Nanobody designs against a DUF1287 domain-containing protein

A loop proline, the second of an adjacent pair, is the landmark of this site on a DUF1287 domain-containing protein from Verrucomicrobiales. The binder is a 116-residue nanobody, numbered sequentially rather than by an antibody scheme. All complexes here are computed models, so every binding outcome is a prediction, not a measurement.

Target sequence: MLRLHNALIVIFCLASCSVHPSDFTREQRKTIAATRWQIGKTTSYNPSYQRLKYPKGDVPIEGGVCTDVIIRTLRKGHKIDLQKEIHEDMAAHFELYPPLWGLTTPDYNIDHRRVPNIQTYLSRMGWNLPIDQIKTNYQPDDIITCAIGGVTPHIMIVSDRKGISGHWALIHNVAIGVIENDVLFNEKITAPLTGHCRISNKPL

Starting nanobody: EVQLVESGGGQVETGGSLRLSCQASGSNFSLYIMAWFRQRPGKEREFVATIAAGSGSTTYGSSVKGRFTISRDNAKSTVYLQMNSLKPEDTAVYYCYAWLNGVNSWGQGTQVTVSS

Folding the sequences together gives this model.
Amino acid sequence: MLRLHNALIVIFCLASCSVHPSDFTREQRKTIAATRWQIGKTTSYNPSYQRLKYPKGDVPIEGGVCTDVIIRTLRKGHKIDLQKEIHEDMAAHFELYPPLWGLTTPDYNIDHRRVPNIQTYLSRMGWNLPIDQIKTNYQPDDIITCAIGGVTPHIMIVSDRKGISGHWALIHNVAIGVIENDVLFNEKITAPLTGHCRISNKPL
Amino acid sequence: EVQLVESGGGQVETGGSLRLSCQASGSNFSLYIMAWFRQRPGKEREFVATIAAGSGSTTYGSSVKGRFTISRDNAKSTVYLQMNSLKPEDTAVYYCYAWLNGVNSWGQGTQVTVSS
């Protein structure tokens, strides 16, 4: 269910889609529903460090950072608690996680809220896929990452709706809350891509 | 998977400088998070410096901050470690590290020896 809190900001072409809902798996539909549910509920970007309950901790639903979209999606749609899963994996395998913050021990308040840690965890689950510019390699419920401006990690969910560009739209929180827009392969927003993952019961 | 080859190690006197290089083979170098680690005699491997993808931000271990500088040349697929004001405690094998899309890779290391 899409909830519009600012119709003038988000214009999305939902023209007669060549894609039928029955063309998607149950798992894809669960992911998209859990992700789209956040539109209108998470309406701000708040990068402040916060202490969280453990496990199943979350910041207030009204805000968050880009990673909280994925955390909430997996929690709601797949009953996966990334806070617990990433913290425990980092505690057991700290050297496998990228050393971006100079830390010597994991921190369950933020481990799961960092893009590279999510990428590492999902790769360890066997969910990582090649990074390329071939649009047919991307499908709804995929998790993709980029470096905004070449430097700022960002993470997004591939939607089941296509934009005017002919590419799948993305659901993400860049700055003003969770939005769905047509920015896959946009040179100013999602370039370069730095990761691609697909939720799966099977090794990829 | 990227392969990493370090170079530039050697012997230098206290207070001296060295520049380490790490040549990466493979595609998409600009997308990798690159880092340096070191292993001092009898110690576990420790973090030295990291540089994010592209021309990204850098982070340093407390013992080297202000003395060491990590940088990258994406056109040459190379990451560097400029080490200034070297101390005997900096004697170690220095390892290049790369990370992309959840996968890490390590070089074989290059020896740095700082004499009193």
């Amino acid at each position: 269910m899409l909830r519009l809190h600012n119709a003038l900001i988000v214009i999305f072409c939902l023209a007669s889609c060549s894609v039928h809902p029955s063309d998607f798996t149950r798992e894809q539909r669960k992911t998209i529903a859990a992700t789209r549910w956040q539109i209108g509920k998470t309406t701000s970007y708040n990068p402040s460090y916060q202490r969280l309950k453990y496990p199943k901790g979350d910041v207030p639903i009204e805000g968050g950072v880009c990673t909280d979209v994925i955390i909430r999606t997996l929690r709601k749609g797949h009953k996966i608690d990334l806070q617990k899963e990433i913290h425990e994996d980092m505690a057991a395998h700290f050297e496998l996680y990228p050393p971006l913050w100079g830390l010597t021990t994991p921190d369950y308040n933020i481990d799961h809220r960092r893009v590279p840690n999510i990428q590492t965890y999902l790769s360890r689950m066997g969910w990582n896929l090649p990074i390329d510019q071939i649009k047919t390699n991307y499908q709804p419920d995929d998790i993709i990452t980029c470096a905004i401006g070449g430097v700022t990690p960002h993470i997004m969910i591939v939607s089941d709706r296509k934009g005017i560009s002919g590419h799948w739209a993305l659901i993400h929180n860049v700055a003003i809350g969770v939005i769905e827009n047509d920015v896959l392969f946009n040179e100013k927003i999602t370039a370069p891509l730095t990761g691609h993952c697909r939720i799966s019961n099977k090794p990829l | 998977e990227v392969q990493l080859v370090e170079s530039g190690g050697g012997q230098v006197e206290t207070g001296g400088s060295l520049r380490l290089s790490c040549q990466a083979s493979g595609s998409n170098f600009s997308l990798y998070i690159m880092a340096w680690f070191r292993q001092r005699p009898g110690k576990e491997r420790e973090f030295v410096a990291t540089i994010a993808a592209g021309s990204g931000s850098t982070t340093y271990g407390s013992s080297v901050k202000g003395r060491f500088t990590i940088s990258r040349d994406n056109a040459k697929s190379t990451v560097y470690l400029q080490m200034n004001s070297l101390k005997p405690e900096d004697t170690a094998v220095y390892y290049c590290y790369a990370w992309l899309n959840g996968v890490n890779s390590w070089g074989q290391g290059t020896q740095v020896t700082v004499s009193s």

The landmark, target Pro99, initially lies against binder Phe37, Phe47, Thr50 and Tyr97. Binder Trp99, in CDR3, meets target Pro98, Pro116 and Gln119 and hydrogen-bonds to Thr120. Replacements always refer to the binder, and each design is compared with the reference, the best so far, beginning with this nanobody.

Leu100Lys + Gly102Asp + Val103Ile, all in CDR3, is predicted to diminish binding sharply. In the reference, binder Leu100 has no steady partner, Gly102 grazes target Gln119, Thr120 and Ser123, and Val103 brushes Ser123. The variant cannot be placed reliably. An aspartate may crowd that target helix, but its effect cannot be separated from the others.

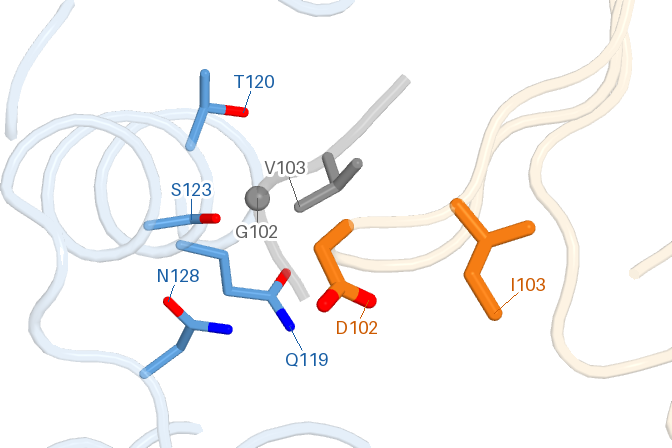
Gly102Asp and Val103Ile near target Gln119, Thr120 and Ser123, with old side chains gray, new ones orange and target residues blue. Dashes in these pictures mark polar contacts in a single prediction; only those that persist from model to model count as bonds in the text.

Ile33Pro + Gly56Gln ranks far lower. Binder Ile33 in CDR1 rests against target Leu100, while Gly56 in CDR2 makes no lasting contact. No dependable complex emerges. Proline removes a backbone NH and glutamine restricts a flexible position, so either might distort its loop.

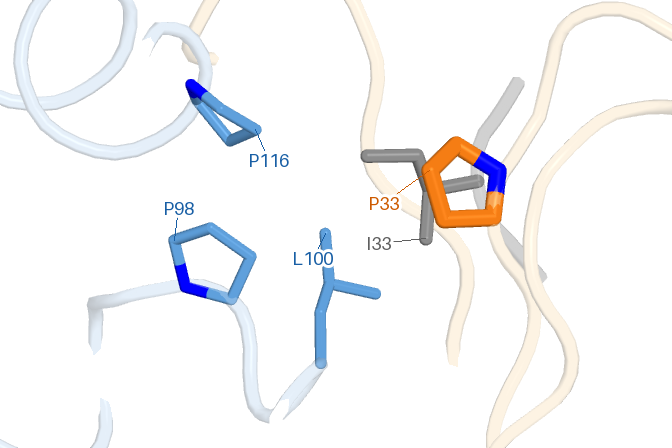
Ile33Pro beside target Pro98, Leu100 and Pro116.

Thr59Val + Leu100Phe is predicted to boost binding and becomes the reference. In CDR2, valine gives up the threonine's hydrogen bond to the backbone of target Leu100 and only skims target Leu100, Trp101 and Gly102. In CDR3, phenylalanine reaches target Ile131, where leucine had no steady contact. That nonpolar pairing may outweigh the lost bond, though neither replacement is tested alone.

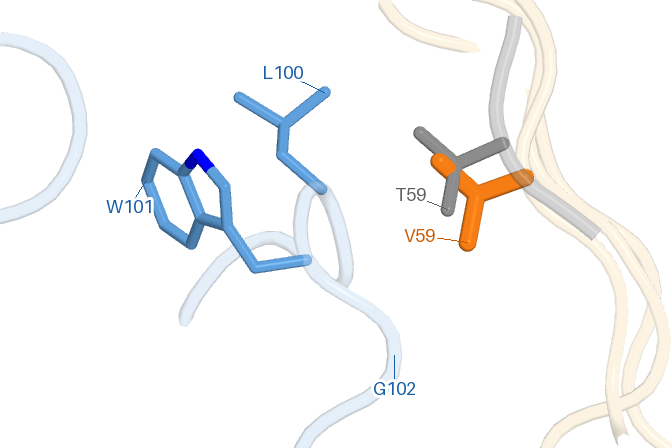
Thr59Val beside target Leu100, Trp101 and Gly102.

Asn101Ser ranks higher and is carried forward. The CDR3 asparagine leans on target Ile131, whereas serine hydrogen-bonds to the backbone of target Thr194. As the only replacement, it earns the credit; its short side chain probably puts a hydroxyl at a suitable distance from the strand.

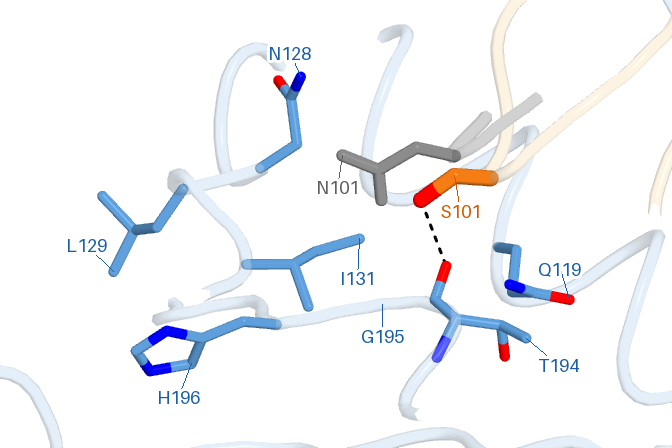
Asn101Ser near target Ile131, Thr194 and Gly195.

With Leu31Tyr + Val59Ala + Ser101Arg, the nanobody is much less likely to bind, by the model. Tyrosine loses the CDR1 leucine's contact with target Pro192, and alanine settles against target Trp101. Arginine lies along target Ile131 and Thr194, trading the serine's bond for one to the Leu193 backbone. Binder Phe47 and Tyr97 gain contacts, but Ile33 leaves target Leu100 and Thr50 loses its hydrogen bond to the target Pro99 backbone, suggesting a less favorable seating.

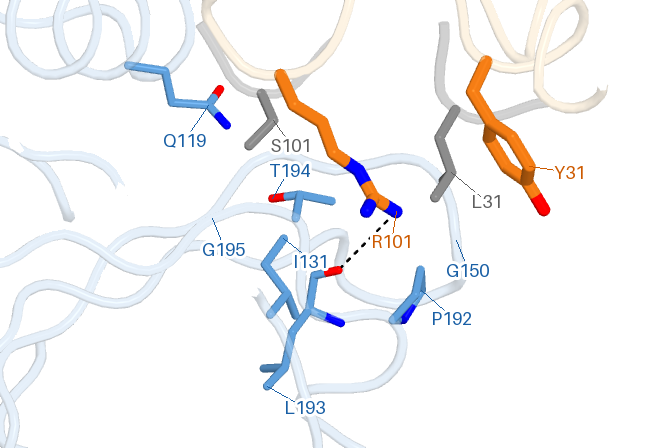
Ser101Arg and Leu31Tyr near target Ile131, Pro192, Leu193 and Thr194.

Leu31Asp + Asn104Arg is predicted to be strongly deleterious. Aspartate, a poor match for a nonpolar ring, drops the contact with target Pro192. In CDR3, arginine still touches target Leu96 but lacks the asparagine's hydrogen bond to its backbone. Either change could contribute.

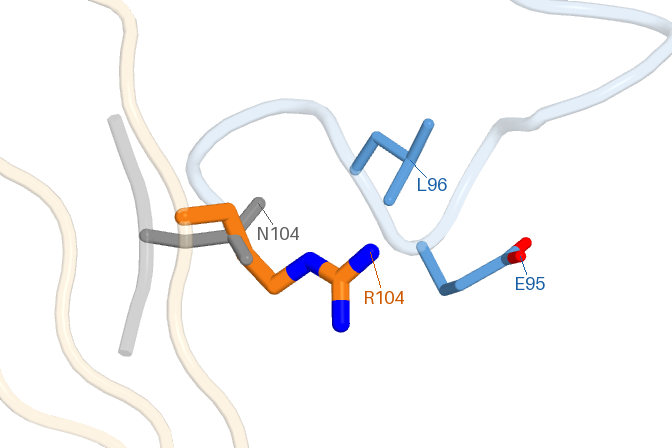
Asn104Arg beside target Glu95 and Leu96.

Ala52Tyr + Ser101Met + Gly102Ala ranks well below the reference, with no trustworthy placement. In the reference, CDR2 Ala52 just reaches target Leu100, Ser101 bonds to target Thr194, and the backbone of binder Gly102 hydrogen-bonds to target Ser123. Methionine has no hydroxyl to offer, and the added bulk at all three positions may not fit.

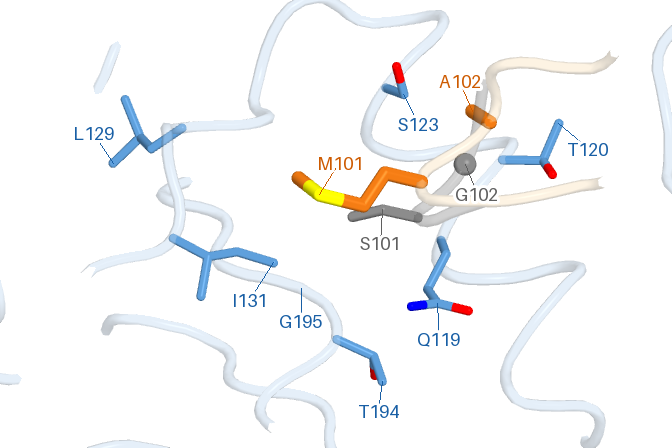
Ser101Met and Gly102Ala near target Ser123, Ile131 and Thr194.

A large predicted drop in binding follows Thr50Asn + Tyr97Pro + Asn104Asp. In CDR2, asparagine preserves the threonine's contact and hydrogen bond with target Pro99. Proline loses the CDR3 tyrosine's contact with that residue, and aspartate barely reaches target Leu96, without the former bond. Binder Trp99 shifts toward target Pro99, abandoning Pro116, Gln119 and Thr120. The damage therefore seems to lie in CDR3.

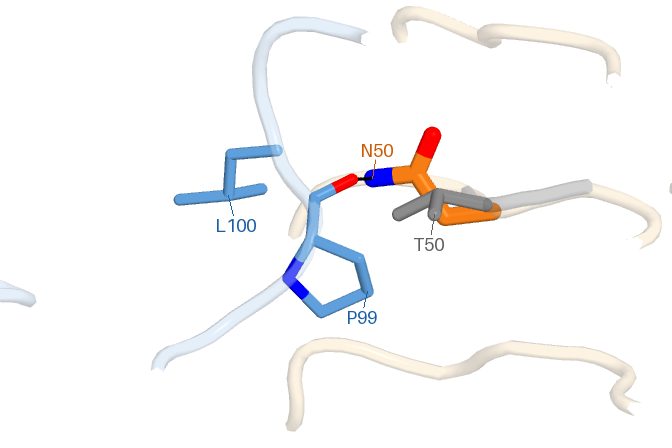
Thr50Asn beside target Pro99 and Leu100.

Ala53Val + Ser101Gly + Gly102Asn is far less likely to bind, by the model, which settles on no reliable arrangement. Binder Ala53 in CDR2 has no regular partner to lose. Glycine removes the hydroxyl facing target Thr194, and asparagine adds a side chain where the binder backbone meets target Ser123, making these the likelier causes.

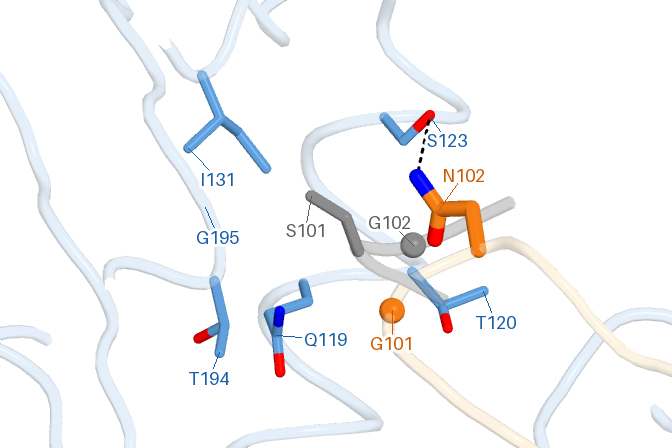
Gly102Asn and Ser101Gly near target Thr120, Ser123 and Thr194.

Thr50Val + Phe100Met + Gly102Asp ranks much lower, and its position on the target is uncertain. Valine matches threonine in shape but has no hydroxyl for the target Pro99 backbone. Methionine replaces a ring that, in this reference, only brushes target Thr194. Aspartate again puts charge beside target Ser123. Their separate effects are unknown.

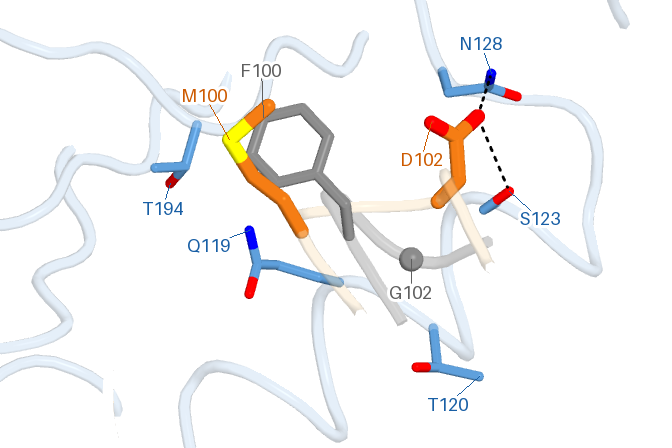
Gly102Asp and Phe100Met near target Thr120, Ser123 and Thr194.

Ala52Leu + Trp99Met + Gly102Asp is predicted to diminish binding greatly and yields no credible complex. Leucine adds bulk near target Leu100. Methionine can supply neither the tryptophan's broad face against target Pro98, Pro116 and Gln119 nor its ring NH for Thr120. That loss looks costly, but Gly102Asp also appears in other poorly ranked designs, so the cause stays open.

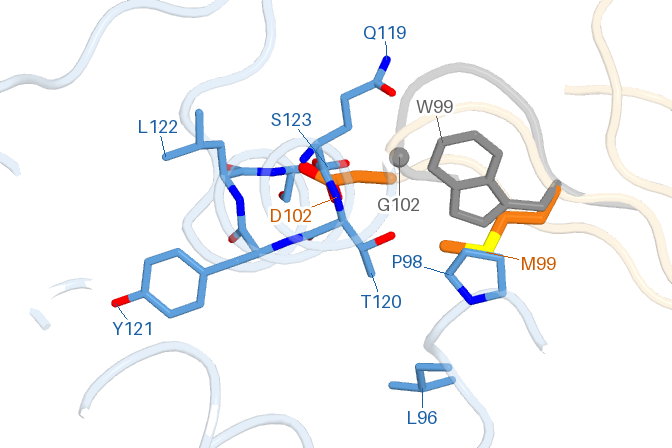
Trp99Met and Gly102Asp, overlaid on the reference pose, near target Pro98, Gln119, Thr120 and Ser123.

Thr50Ser + Gly102Asn is predicted to be highly deleterious. Serine bonds to the backbone of target Leu100 instead of Pro99, and asparagine bonds to the backbone of target Thr120, replacing the glycine's link to Ser123. Binder Phe47 slides from target Pro99 to Leu100 and Gly102, and Val59 meets target Trp101. Binder Trp99 and Asn104 lose their bonds to target Thr120 and Leu96. The new bonds apparently come at the price of displacing established ones.

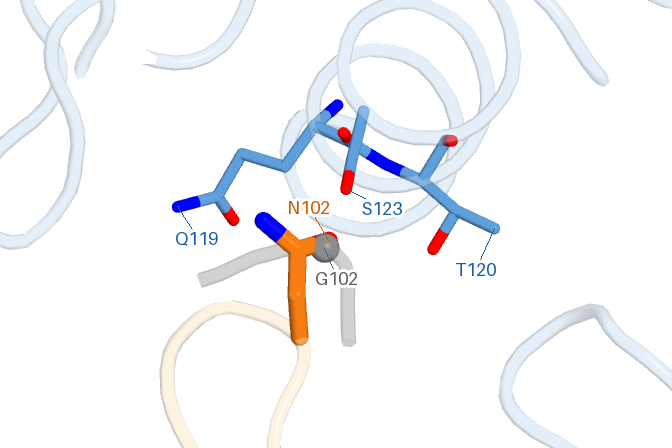
Gly102Asn beside target Gln119, Thr120 and Ser123.

Leu31Trp + Ser101Arg falls far down the ranking. Tryptophan keeps the contact with target Pro192, and arginine again lies along target Ile131 and Thr194 while bonding to the Leu193 backbone. The contacts alone do not explain the drop, though two bulky residues may be hard to accommodate here.

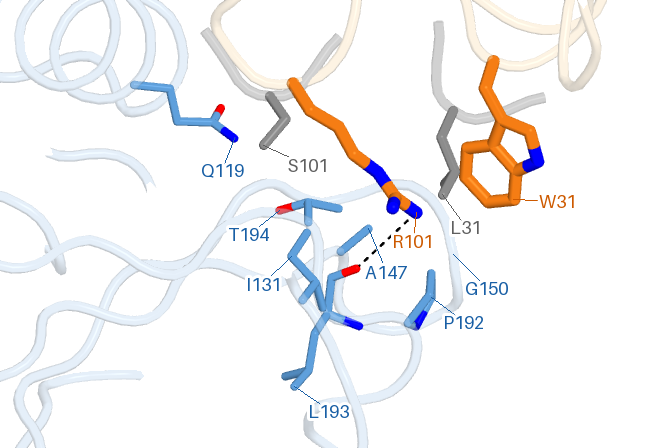
Ser101Arg and Leu31Trp near target Ile131, Pro192, Leu193 and Thr194.

Leu31Asn + Val59Tyr ranks lower. Tyrosine makes fuller contact than valine with target Leu100, Trp101 and Gly102, but polar asparagine lets go of target Pro192. Any benefit from the larger ring seems insufficient to cover that loss.

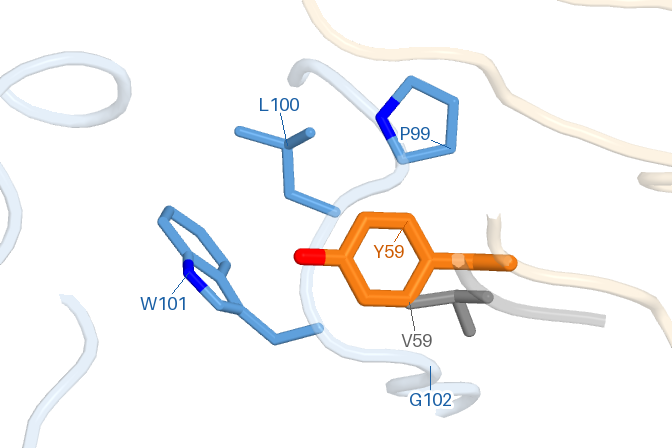
Val59Tyr beside target Leu100, Trp101 and Gly102.

Ile33Val + Ala52Thr + Asn104Pro is predicted to be beneficial and becomes the reference. Valine keeps the contact with target Leu100 but not the one isoleucine makes with Pro98, and threonine, like alanine, only grazes target Leu100. Proline lies against target Leu96 without the asparagine's hydrogen bond, so that bond is not essential. The contacts do not account for the gain; proline may stiffen CDR3 in a useful shape.

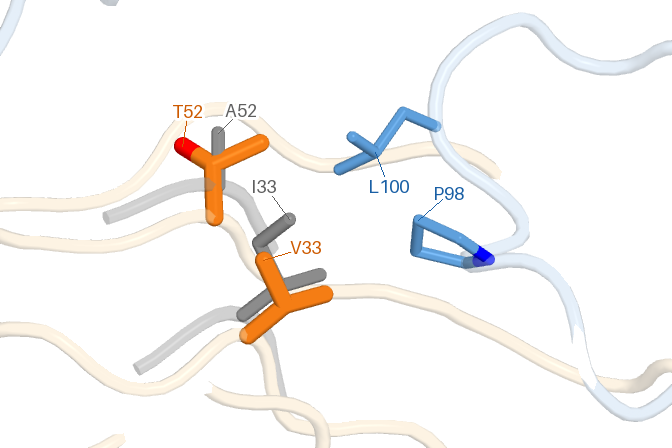
Ile33Val and Ala52Thr beside target Pro98 and Leu100.

This last design is the best overall, carrying Ile33Val + Ala52Thr + Thr59Val + Leu100Phe + Asn101Ser + Asn104Pro. It ranks far higher than the starting nanobody, and its interface is predicted with confidence.

Final nanobody: EVQLVESGGGQVETGGSLRLSCQASGSNFSLYVMAWFRQRPGKEREFVATITAGSGSTVYGSSVKGRFTISRDNAKSTVYLQMNSLKPEDTAVYYCYAWFSGVPSWGQGTQVTVSS

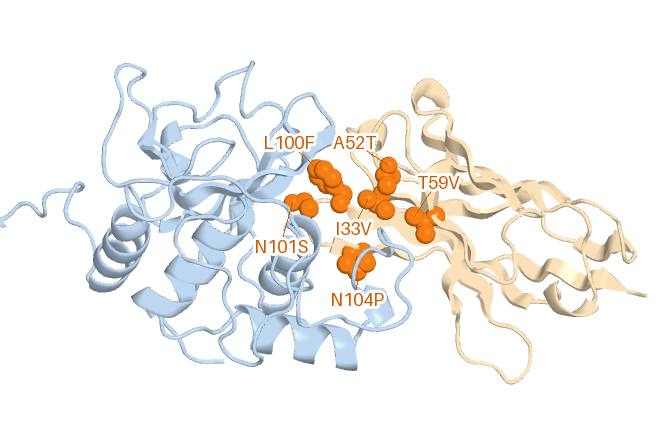
The final complex, with the target pale blue, the binder pale orange and side chains that differ from the start as orange spheres.

The predictions favor an aromatic cradle for target Pro99, built from binder Phe37, Phe47 and Tyr97, with Thr50 bonding to the proline's backbone. Binder Tyr97 also bonds to the backbone of target Leu96 and Tyr97, while Trp99 spans target Pro98, Pro116 and Gln119 and bonds to Thr120. Further along CDR3, the preferred pattern is phenylalanine at 100 against target Ile131 and Thr194, a small hydroxyl at 101 for the Thr194 backbone, and glycine at 102 beside target Ser123. Modest nonpolar side chains suit the edges: binder Leu31 on target Pro192, Val33 on target Leu100 and Pro104 on target Leu96, with framework Trp106 against target Glu95.

The models argue against any side chain at binder position 102, long ones at 101, polar or aromatic ones at 31, bulk at 52, charge at 104, and replacing Thr50, Tyr97 or Trp99. These cautions come from combined replacements, so each is tentative; only the predicted benefit of serine at 101 is shown in isolation.